Student: What is the target, and where does the binder sit?

Tutor: It is an IS200/IS605 family transposase from Pseudomonadota. The site is a set of strands and adjoining loops, bearing histidines, acidic residues, threonines and small hydrophobic side chains. All structures and outcomes here are computed rather than measured.

Student: The target sequence is: MKHKTTLRTRSHGAFRLHYHIVFVIRYCNPVMNAAMIERLQEIFADVLSKWGCSLTECNGEADHVHLLIEAHPALDLSRLIGNLKTVSARRMRQEFAQRLARWFWKPYFWSRAYAVTTTGGANLDTVKQYVLSQESPP

The starting binder, a nanobody, is: QVQLVETGGGLVQAGGSLRLSCATSGFTGRILISGWYRQAPGKERELVASIFYSGSKIYADSVKGRFTISRDNAKNTISLEMNSLKPDDTAVYYCNIILLRDGLSENWGQGTQVTVSS

A model of the two together, with the target as the first chain:
Amino acid sequence: MKHKTTLRTRSHGAFRLHYHIVFVIRYCNPVMNAAMIERLQEIFADVLSKWGCSLTECNGEADHVHLLIEAHPALDLSRLIGNLKTVSARRMRQEFAQRLARWFWKPYFWSRAYAVTTTGGANLDTVKQYVLSQESPP
Amino acid sequence: QVQLVETGGGLVQAGGSLRLSCATSGFTGRILISGWYRQAPGKERELVASIFYSGSKIYADSVKGRFTISRDNAKNTISLEMNSLKPDDTAVYYCNIILLRDGLSENWGQGTQVTVSS
Repeated sequence: MKHKTTLRTRSHGAFRLHYHIVFVIRYCNPVMNAAMIERLQEIFADVLSKWGCSLTECNGEADHVHLLIEAHPALDLSRLIGNLKTVSARRMRQEFAQRLARWFWKPYFWSRAYAVTTTGGANLDTVKQYVLSQESPP
Repeated sequence: QVQLVETGGGLVQAGGSLRLSCATSGFTGRILISGWYRQAPGKERELVASIFYSGSKIYADSVKGRFTISRDNAKNTISLEMNSLKPDDTAVYYCNIILLRDGLSENWGQGTQVTVSS
């Protein structure tokens, strides 16, 4: 499995799906400021472009962000979500370490739970169940 | 405890209109996503429309241009205006909200039947 933006990831006739994705800061701590949110927009846009997707909207508040993306029907959404969370959390911990130390003594950022809403997924219920699973205790 | 109550379903002739309403109550926190889903017999539940806190909306291709989702925060209601109804729109319609409080939670209504006769 890979996130190549090859011809196999393009839809027949340019058909695209739209996803609303919500990521929540672990424990709902009000961690993010404007600089962090602006940086997240850049990071998400970069990751999405490598997956053959585009970031249409990205807005945030101190404890969550939401993304609106355009994607092809063959997208492995679960893997994309994992990549978005992993890359962005790593960059946030690297670039904003002093600020994050106010809330986290471990290398935390996103909650494991997230939300996705889409118009095109036959597997919508599966994706939402995965998204709404509670964080597991360590 | 969170309650979602749908009203407005019923029997209607093809080409007709219905307005579904979902009253939400019994919660704290913020509603991030509100939506209407539907499920016809023998089919999987599908998203019809959703509205995000910012006002961003998504519609299934099959209902785009005919259905309108809206949210009235003062009344805590989520509405689905359904116009130019087709027999293929026949289904049980469910209201759904995603709450943010101490994490995300998903909440569903009990559903309301919409039947479109030809």

How do they meet?

Tutor: Numbering runs sequentially along each chain, without an antibody scheme. In the binder's CDR1 loop, Arg30 pairs with target Glu61 and Asp63, while Leu32 and Ile33 rest on the strands. Phe52 and Ile58 in CDR2 meet target histidines, Leu100 and Leu104 in CDR3 cover target Val24, and framework Leu47 lies along target threonines. Each trial is compared with the reference, the best design so far.

Student: What happens in trial 1, with S50G and S54A in CDR2?

Tutor: The pair is computed to be unfavorable. The serines lightly touch target Thr117 and His66, respectively. The variant cannot be placed reliably, so its contacts offer no explanation.

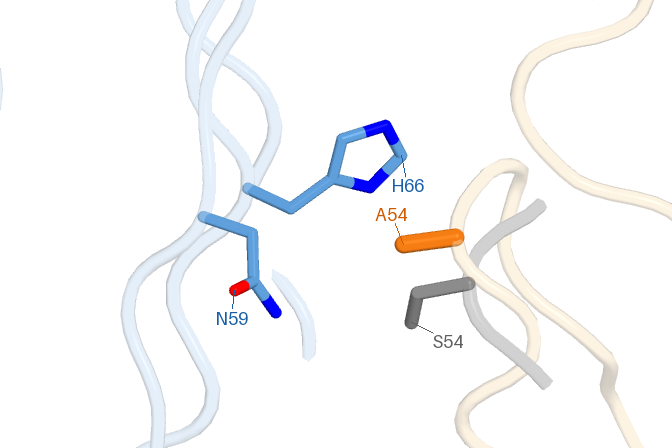
S54A beside target Asn59 and His66, with the old side chain gray, the new one orange and target residues blue. Throughout, dashed lines are the polar contacts of just the one model drawn; the discussion ignores those that don't recur across predictions.

Student: And trial 2, Y53S in CDR2?

Tutor: It is predicted to bind more tightly and becomes the reference. Binder Tyr53 grazes target Glu61, whereas serine grazes target His66. Such faint contacts hardly explain the gain, though the ring appears dispensable.

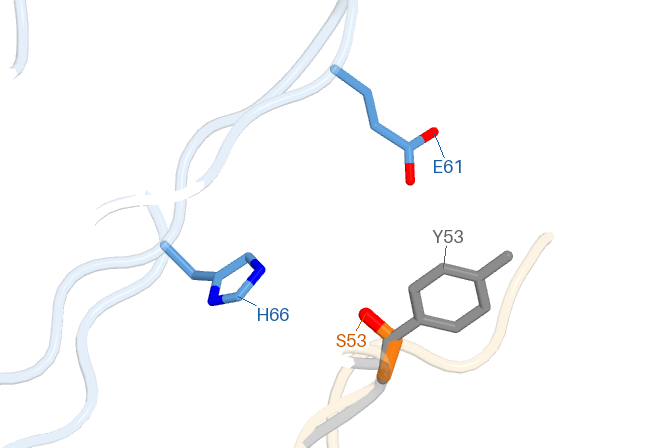
Y53S with target Glu61 and His66.

Student: Trial 3 makes R30Y in CDR1. What follows?

Tutor: It is far less likely to bind, by the model, and no dependable pose emerges. Arginine forms salt bridges with target Glu61 and Asp63. Neutral tyrosine cannot complement those negative charges, which probably accounts for the loss.

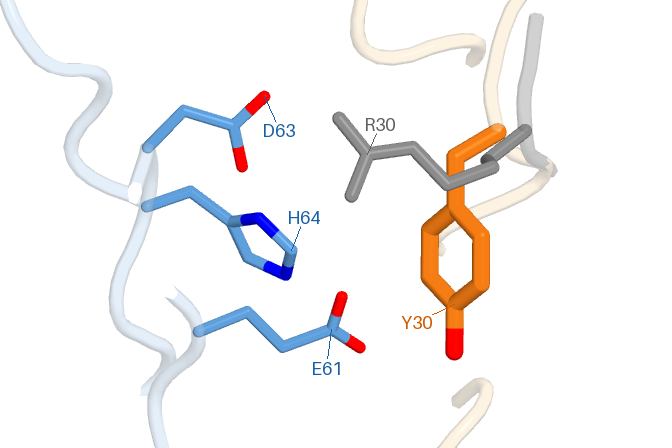
R30Y laid onto the earlier pose, near target Glu61, Asp63 and His64.

Student: What about S53G and S56G, both in CDR2, in trial 4?

Tutor: Predicted affinity is about the same, so the reference stays. Binder position 53 loses its faint touch on target His66. Position 56 trades a hydrogen bond to target Glu57 for a backbone one to target His20, and binder Ile58 gains target His18. These shifts may balance out.

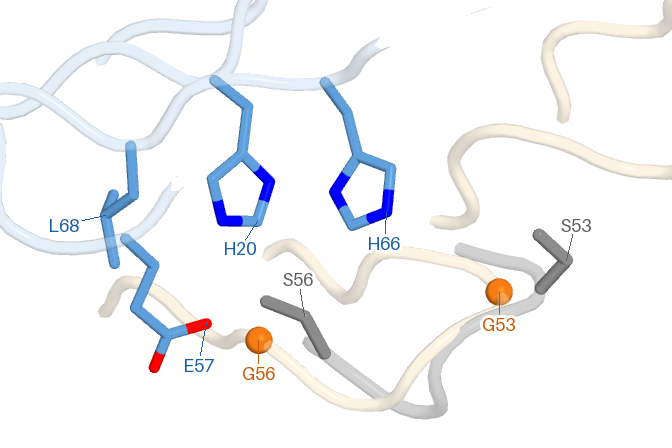
S56G and S53G with target His20, Glu57 and His66.

Student: Trial 5 brings G103L and S105M into CDR3. How does it fare?

Tutor: Together they are expected to reduce affinity greatly. The old residues only brush the target. Now binder Leu103 covers target Val24, Ala113 and Tyr114, while the methionine finds no lasting partner. The pose moves, binder Leu104 loses target Val24 and Tyr114, and binder Ile33 loses target Val22. The new leucine may compete for an occupied patch.

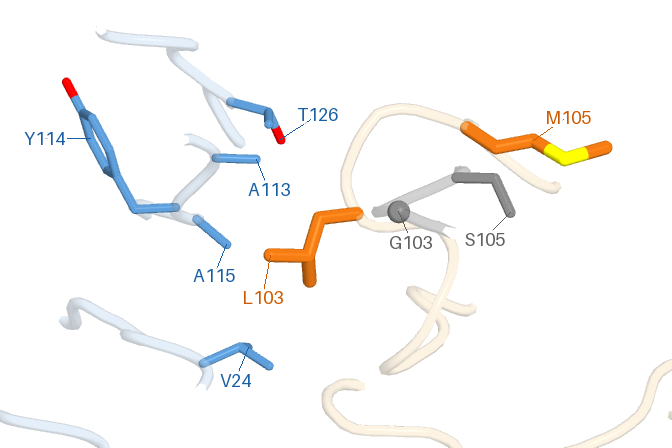
G103L and S105M near target Val24, Ala113 and Tyr114, with the old binder laid onto the new pose.

Student: And L32F in CDR1, trial 6?

Tutor: Much weaker binding is predicted. Leucine rests against target His64, and the phenylalanine variant has no reliable placement. Both are hydrophobic, so the larger, rigid ring may simply not fit.

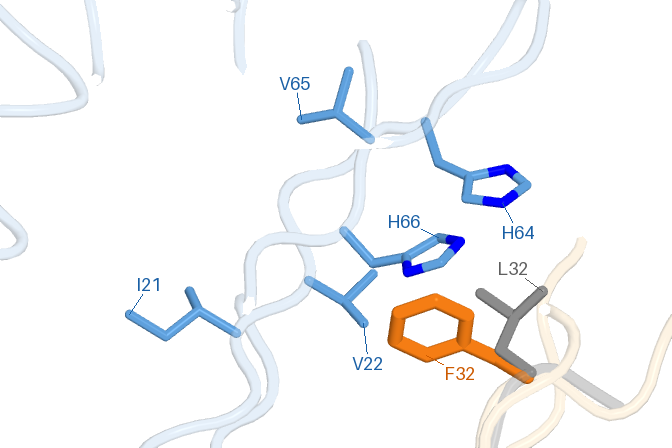
L32F laid onto the earlier pose, near target Val22, His64 and His66.

Student: What does trial 7 give, with S50N in CDR2 and E106A in CDR3?

Tutor: The model makes it less likely to bind. Binder Asn50 turns a light touch on target Thr117 into a hydrogen bond, and Ala106 meets target Val127, where glutamate has no steady partner. However, binder Leu47 loses target Thr117. Neither change can be blamed separately.

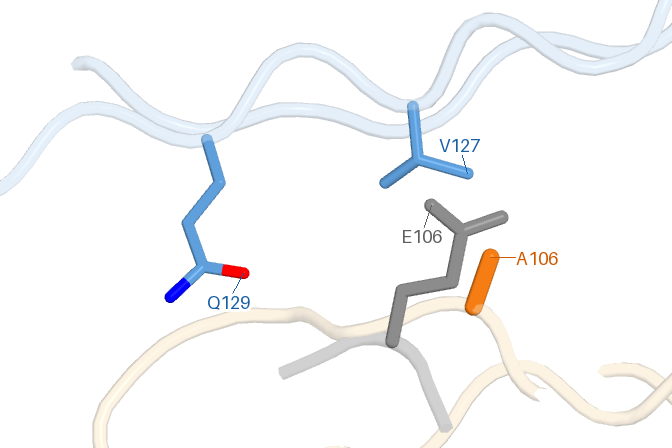
E106A with target Val127 and Gln129.

Student: Trial 8 is I33N, in CDR1. What is the result?

Tutor: It is expected to reduce affinity. Isoleucine sits against target Val22, while asparagine hydrogen-bonds to target Thr117, and binder Leu104 loses target Ala115. A polar group must shed water to bind, so the new bond probably cannot repay the lost hydrophobic contact.

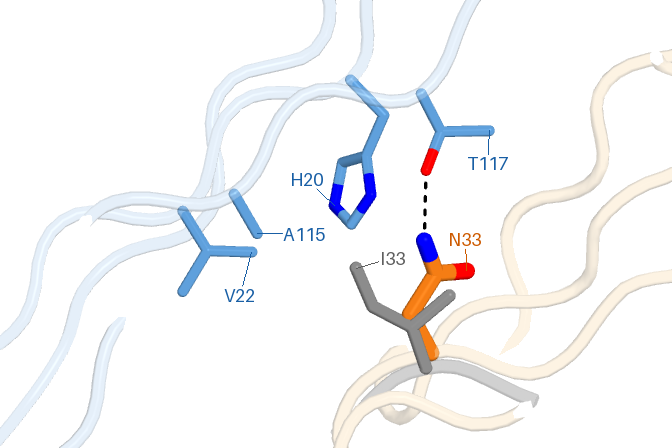
I33N with target Val22, Ala115 and Thr117.

Student: How about S56Y in CDR2, trial 9?

Tutor: This variant is predicted to bind more weakly. The ring lies against target His20, Glu57 and Leu68, but serine's hydrogen bond to Glu57 goes, and binder Leu47 loses target Thr117. Since glycine is tolerated here in trial 4, bulk seems the likelier problem.

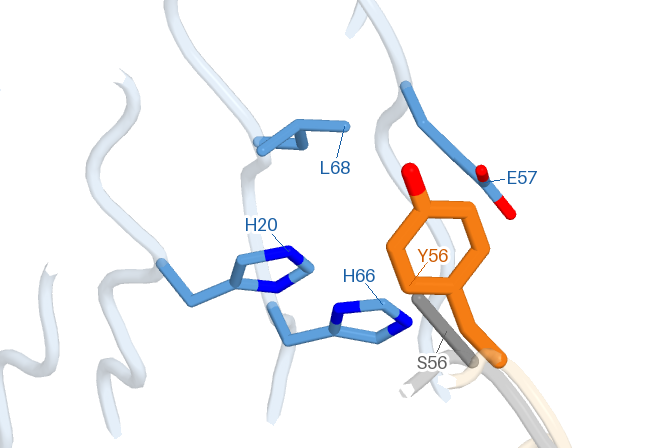
S56Y with target His20, Glu57 and Leu68.

Student: And trial 10, L100N in CDR3?

Tutor: That is computed to be strongly unfavorable. Leucine's contact with target Val24 gives way to a hydrogen bond with target Asp63, and the binder shifts. Nonpolar cover for the valine appears to matter more than the added bond.

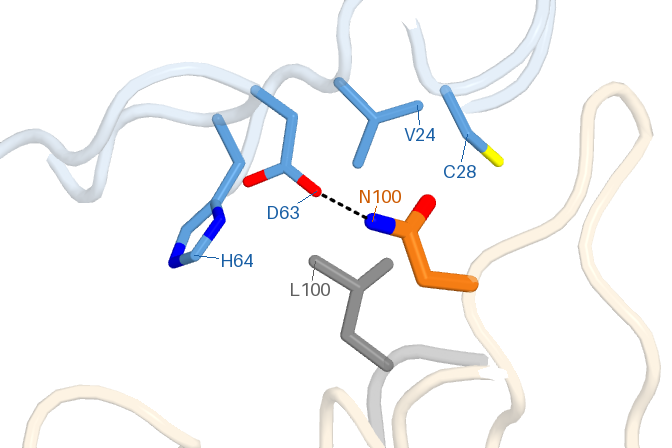
L100N with target Val24 and Asp63.

Student: Trial 11 combines F52Y and K57T in CDR2. What happens?

Tutor: The pair is expected to enhance affinity, and both join Y53S in the reference. Binder Phe52 contacts target His20 and His66; tyrosine contacts target Asn59, His64 and His66 and hydrogen-bonds to His64. Binder Thr57 brushes target His20, where lysine has no steady contact, and binder Ile58 gains target His18. A ring with a hydroxyl plausibly suits these histidines, but neither change is tested alone.

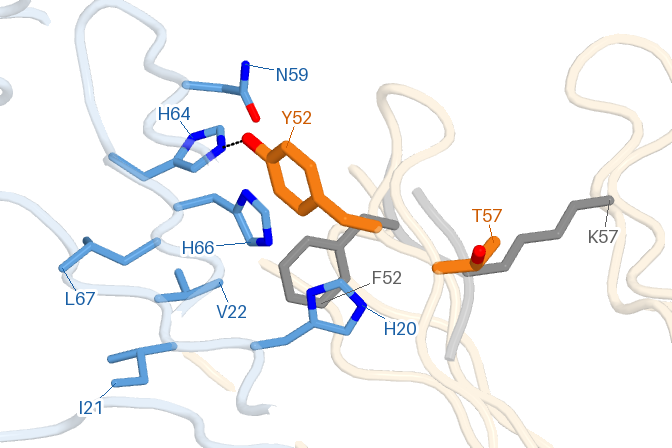
F52Y and K57T with target His20, Asn59, His64 and His66.

Student: What of trial 12, S54T and S56D in CDR2?

Tutor: Binding becomes far less likely, by the model. Binder Ser56 hydrogen-bonds to target Glu57 and, through backbone, His20. Aspartate loses both bonds and puts a negative charge beside Glu57, suggesting repulsion. Binder position 54 also goes from grazing target Asn59 to contacting His66, the pose moves, and binder Glu106 loses its hydrogen bond to target Thr126.

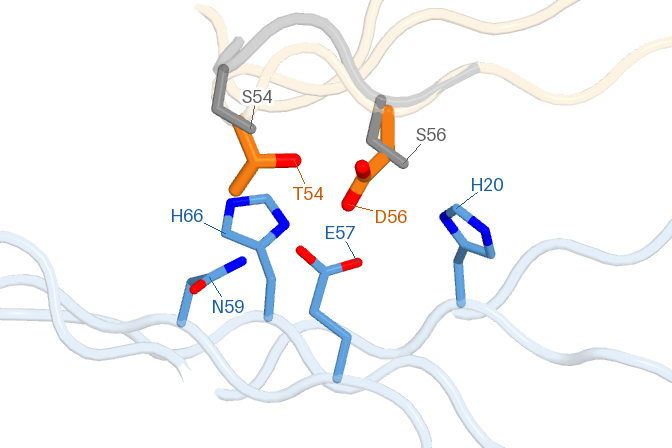
S56D and S54T near target His20, Glu57 and His66, with the old binder laid onto the new pose.

Student: And Y52S in CDR2 with S105R in CDR3, trial 13?

Tutor: The prediction is much weaker binding, with no trustworthy pose. Serine removes the ring that meets target Asn59, His64 and His66, while arginine adds bulk and charge where binder Ser105 skims target Val127. Either could be responsible.

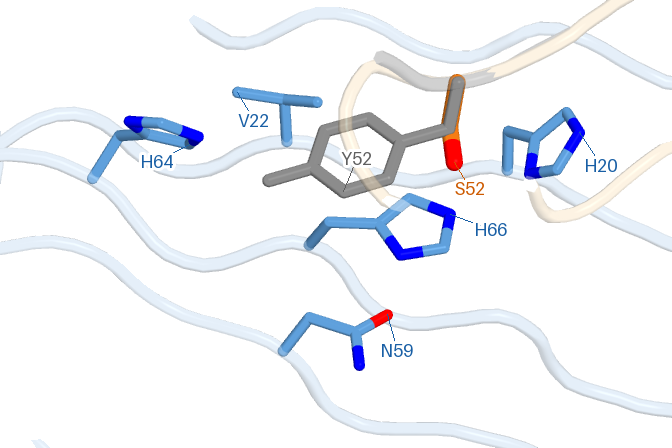
Y52S laid onto the earlier pose, near target Asn59, His64 and His66.

Student: Trial 14 makes Y52D alone. How does it compare?

Tutor: It is computed to be unfavorable. Aspartate keeps contact with target His66 but loses Asn59 and His64, although binder Ser54 gains a hydrogen bond to target Asn59. The short side chain probably cannot span the surface as a ring does.

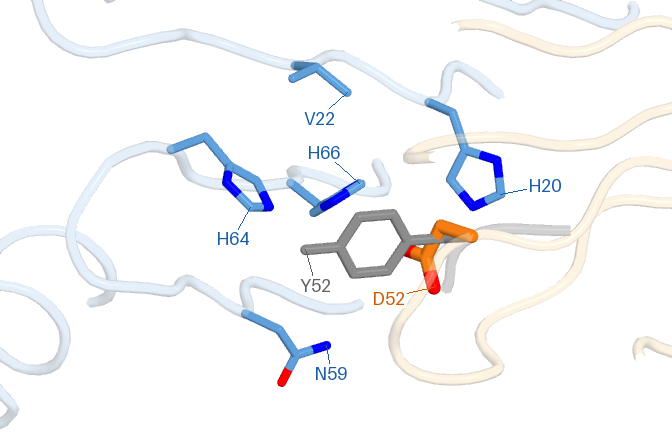
Y52D with target Asn59, His64 and His66.

Student: What comes of R30H in CDR1 and S56H in CDR2, trial 15?

Tutor: A large drop in affinity is expected. Binder His30 only grazes the acidic pair that arginine bridges. Binder His56 still hydrogen-bonds to target Glu57, but the pose shifts, pulling binder Ile33 off target Val22 and binder Leu47 off target Thr117 and Thr118. Lost charge and added bulk may both contribute.

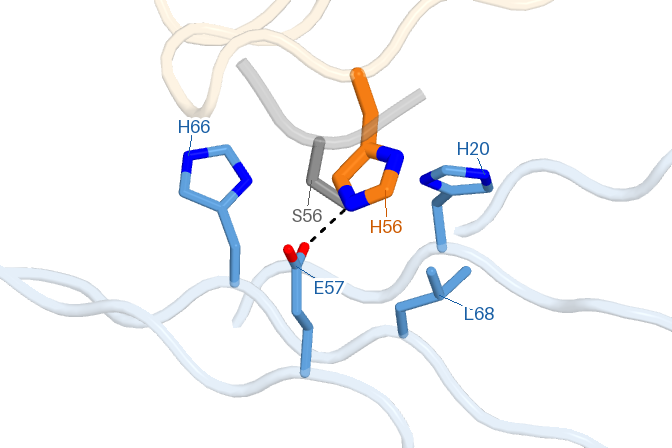
S56H with target His20 and Glu57.

Student: And trial 16, S54H in CDR2?

Tutor: Predicted binding is essentially unchanged, and the reference keeps serine. Histidine replaces a faint touch on target Asn59 with a hydrogen bond to target Glu61, while binder Glu106 loses its bond to target Thr126, perhaps cancelling the gain.

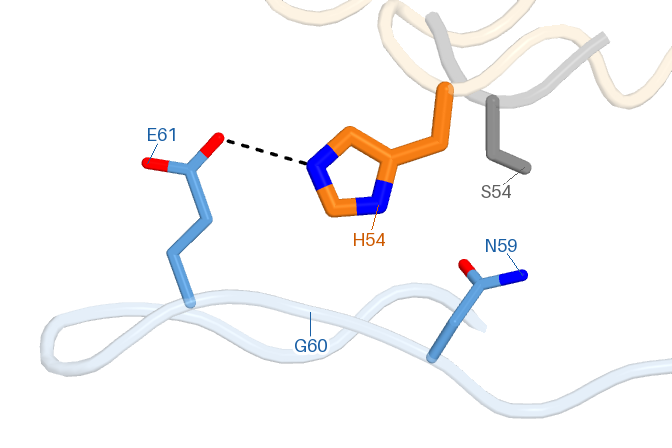
S54H with target Asn59 and Glu61.

Student: Trial 17 pairs I33Q in CDR1 with Y52L in CDR2. What is predicted?

Tutor: The design is much less likely to bind, by the model. Glutamine leaves target Val22 to hydrogen-bond with His20, and leucine meets target His20 and His66 without tyrosine's bond to His64. The binder repositions, and its Leu47 and Ile58 lose contacts. This fits the preferences inferred at both positions, without separating their effects.

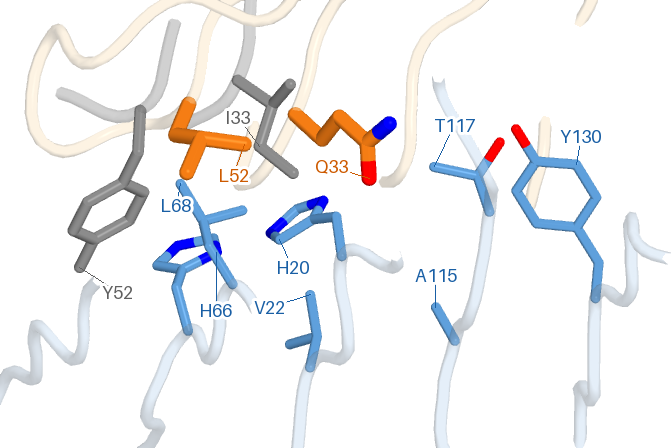
Y52L and I33Q with target His20, Val22 and His66.

Student: How does L100W in CDR3 do in trial 18?

Tutor: It is predicted to bind far more weakly. Leucine fits against target Val24 and His64, whereas the tryptophan variant cannot be confidently positioned. Alongside L100N, this suggests that size matters here as well as hydrophobicity.

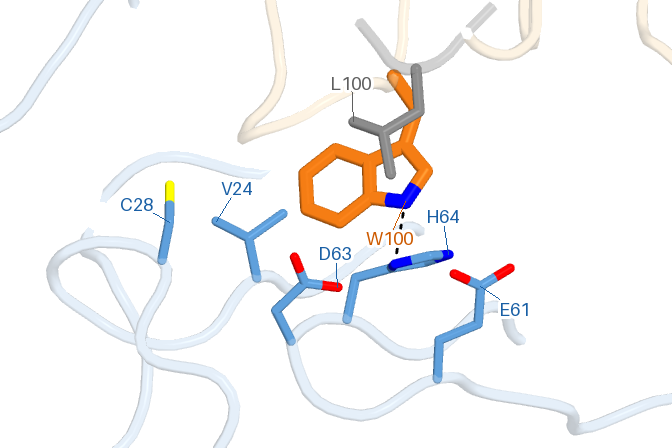
L100W with target Val24 and His64.

Student: Which design is best overall?

Tutor: The one from trial 11, carrying F52Y, Y53S and K57T. It is predicted to bind much more tightly than the start, with moderate confidence in its modelled interface.

Its sequence is: QVQLVETGGGLVQAGGSLRLSCATSGFTGRILISGWYRQAPGKERELVASIYSSGSTIYADSVKGRFTISRDNAKNTISLEMNSLKPDDTAVYYCNIILLRDGLSENWGQGTQVTVSS

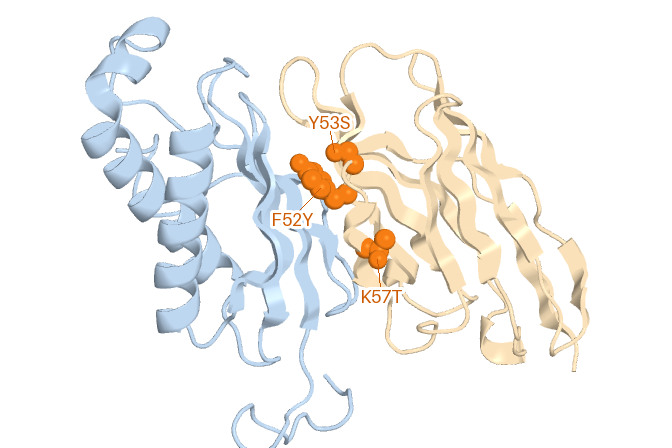
The final complex, with the target pale blue, the binder pale orange and side chains differing from the start as orange spheres.

Student: So what does this target want from a binder?

Tutor: The predictions favor a positive Arg30 facing target Glu61 and Asp63, and aliphatic side chains at binder positions 32, 33 and 100 against target His64, Val22 and Val24. They favor an aromatic ring at binder 52, with tyrosine best in the company of Thr57, and small residues at 53 and 56. Binder Leu47, Ile58 and Leu104 also carry the modelled interface, though no trial changes them.

They disfavor large rings at binder 32, 56 and 100, polar replacements at 33 and 100, and, less certainly, an acid beside target Glu57 or bulk at binder 103. On this surface, a new hydrogen bond is seldom predicted to make up for lost hydrophobic contact.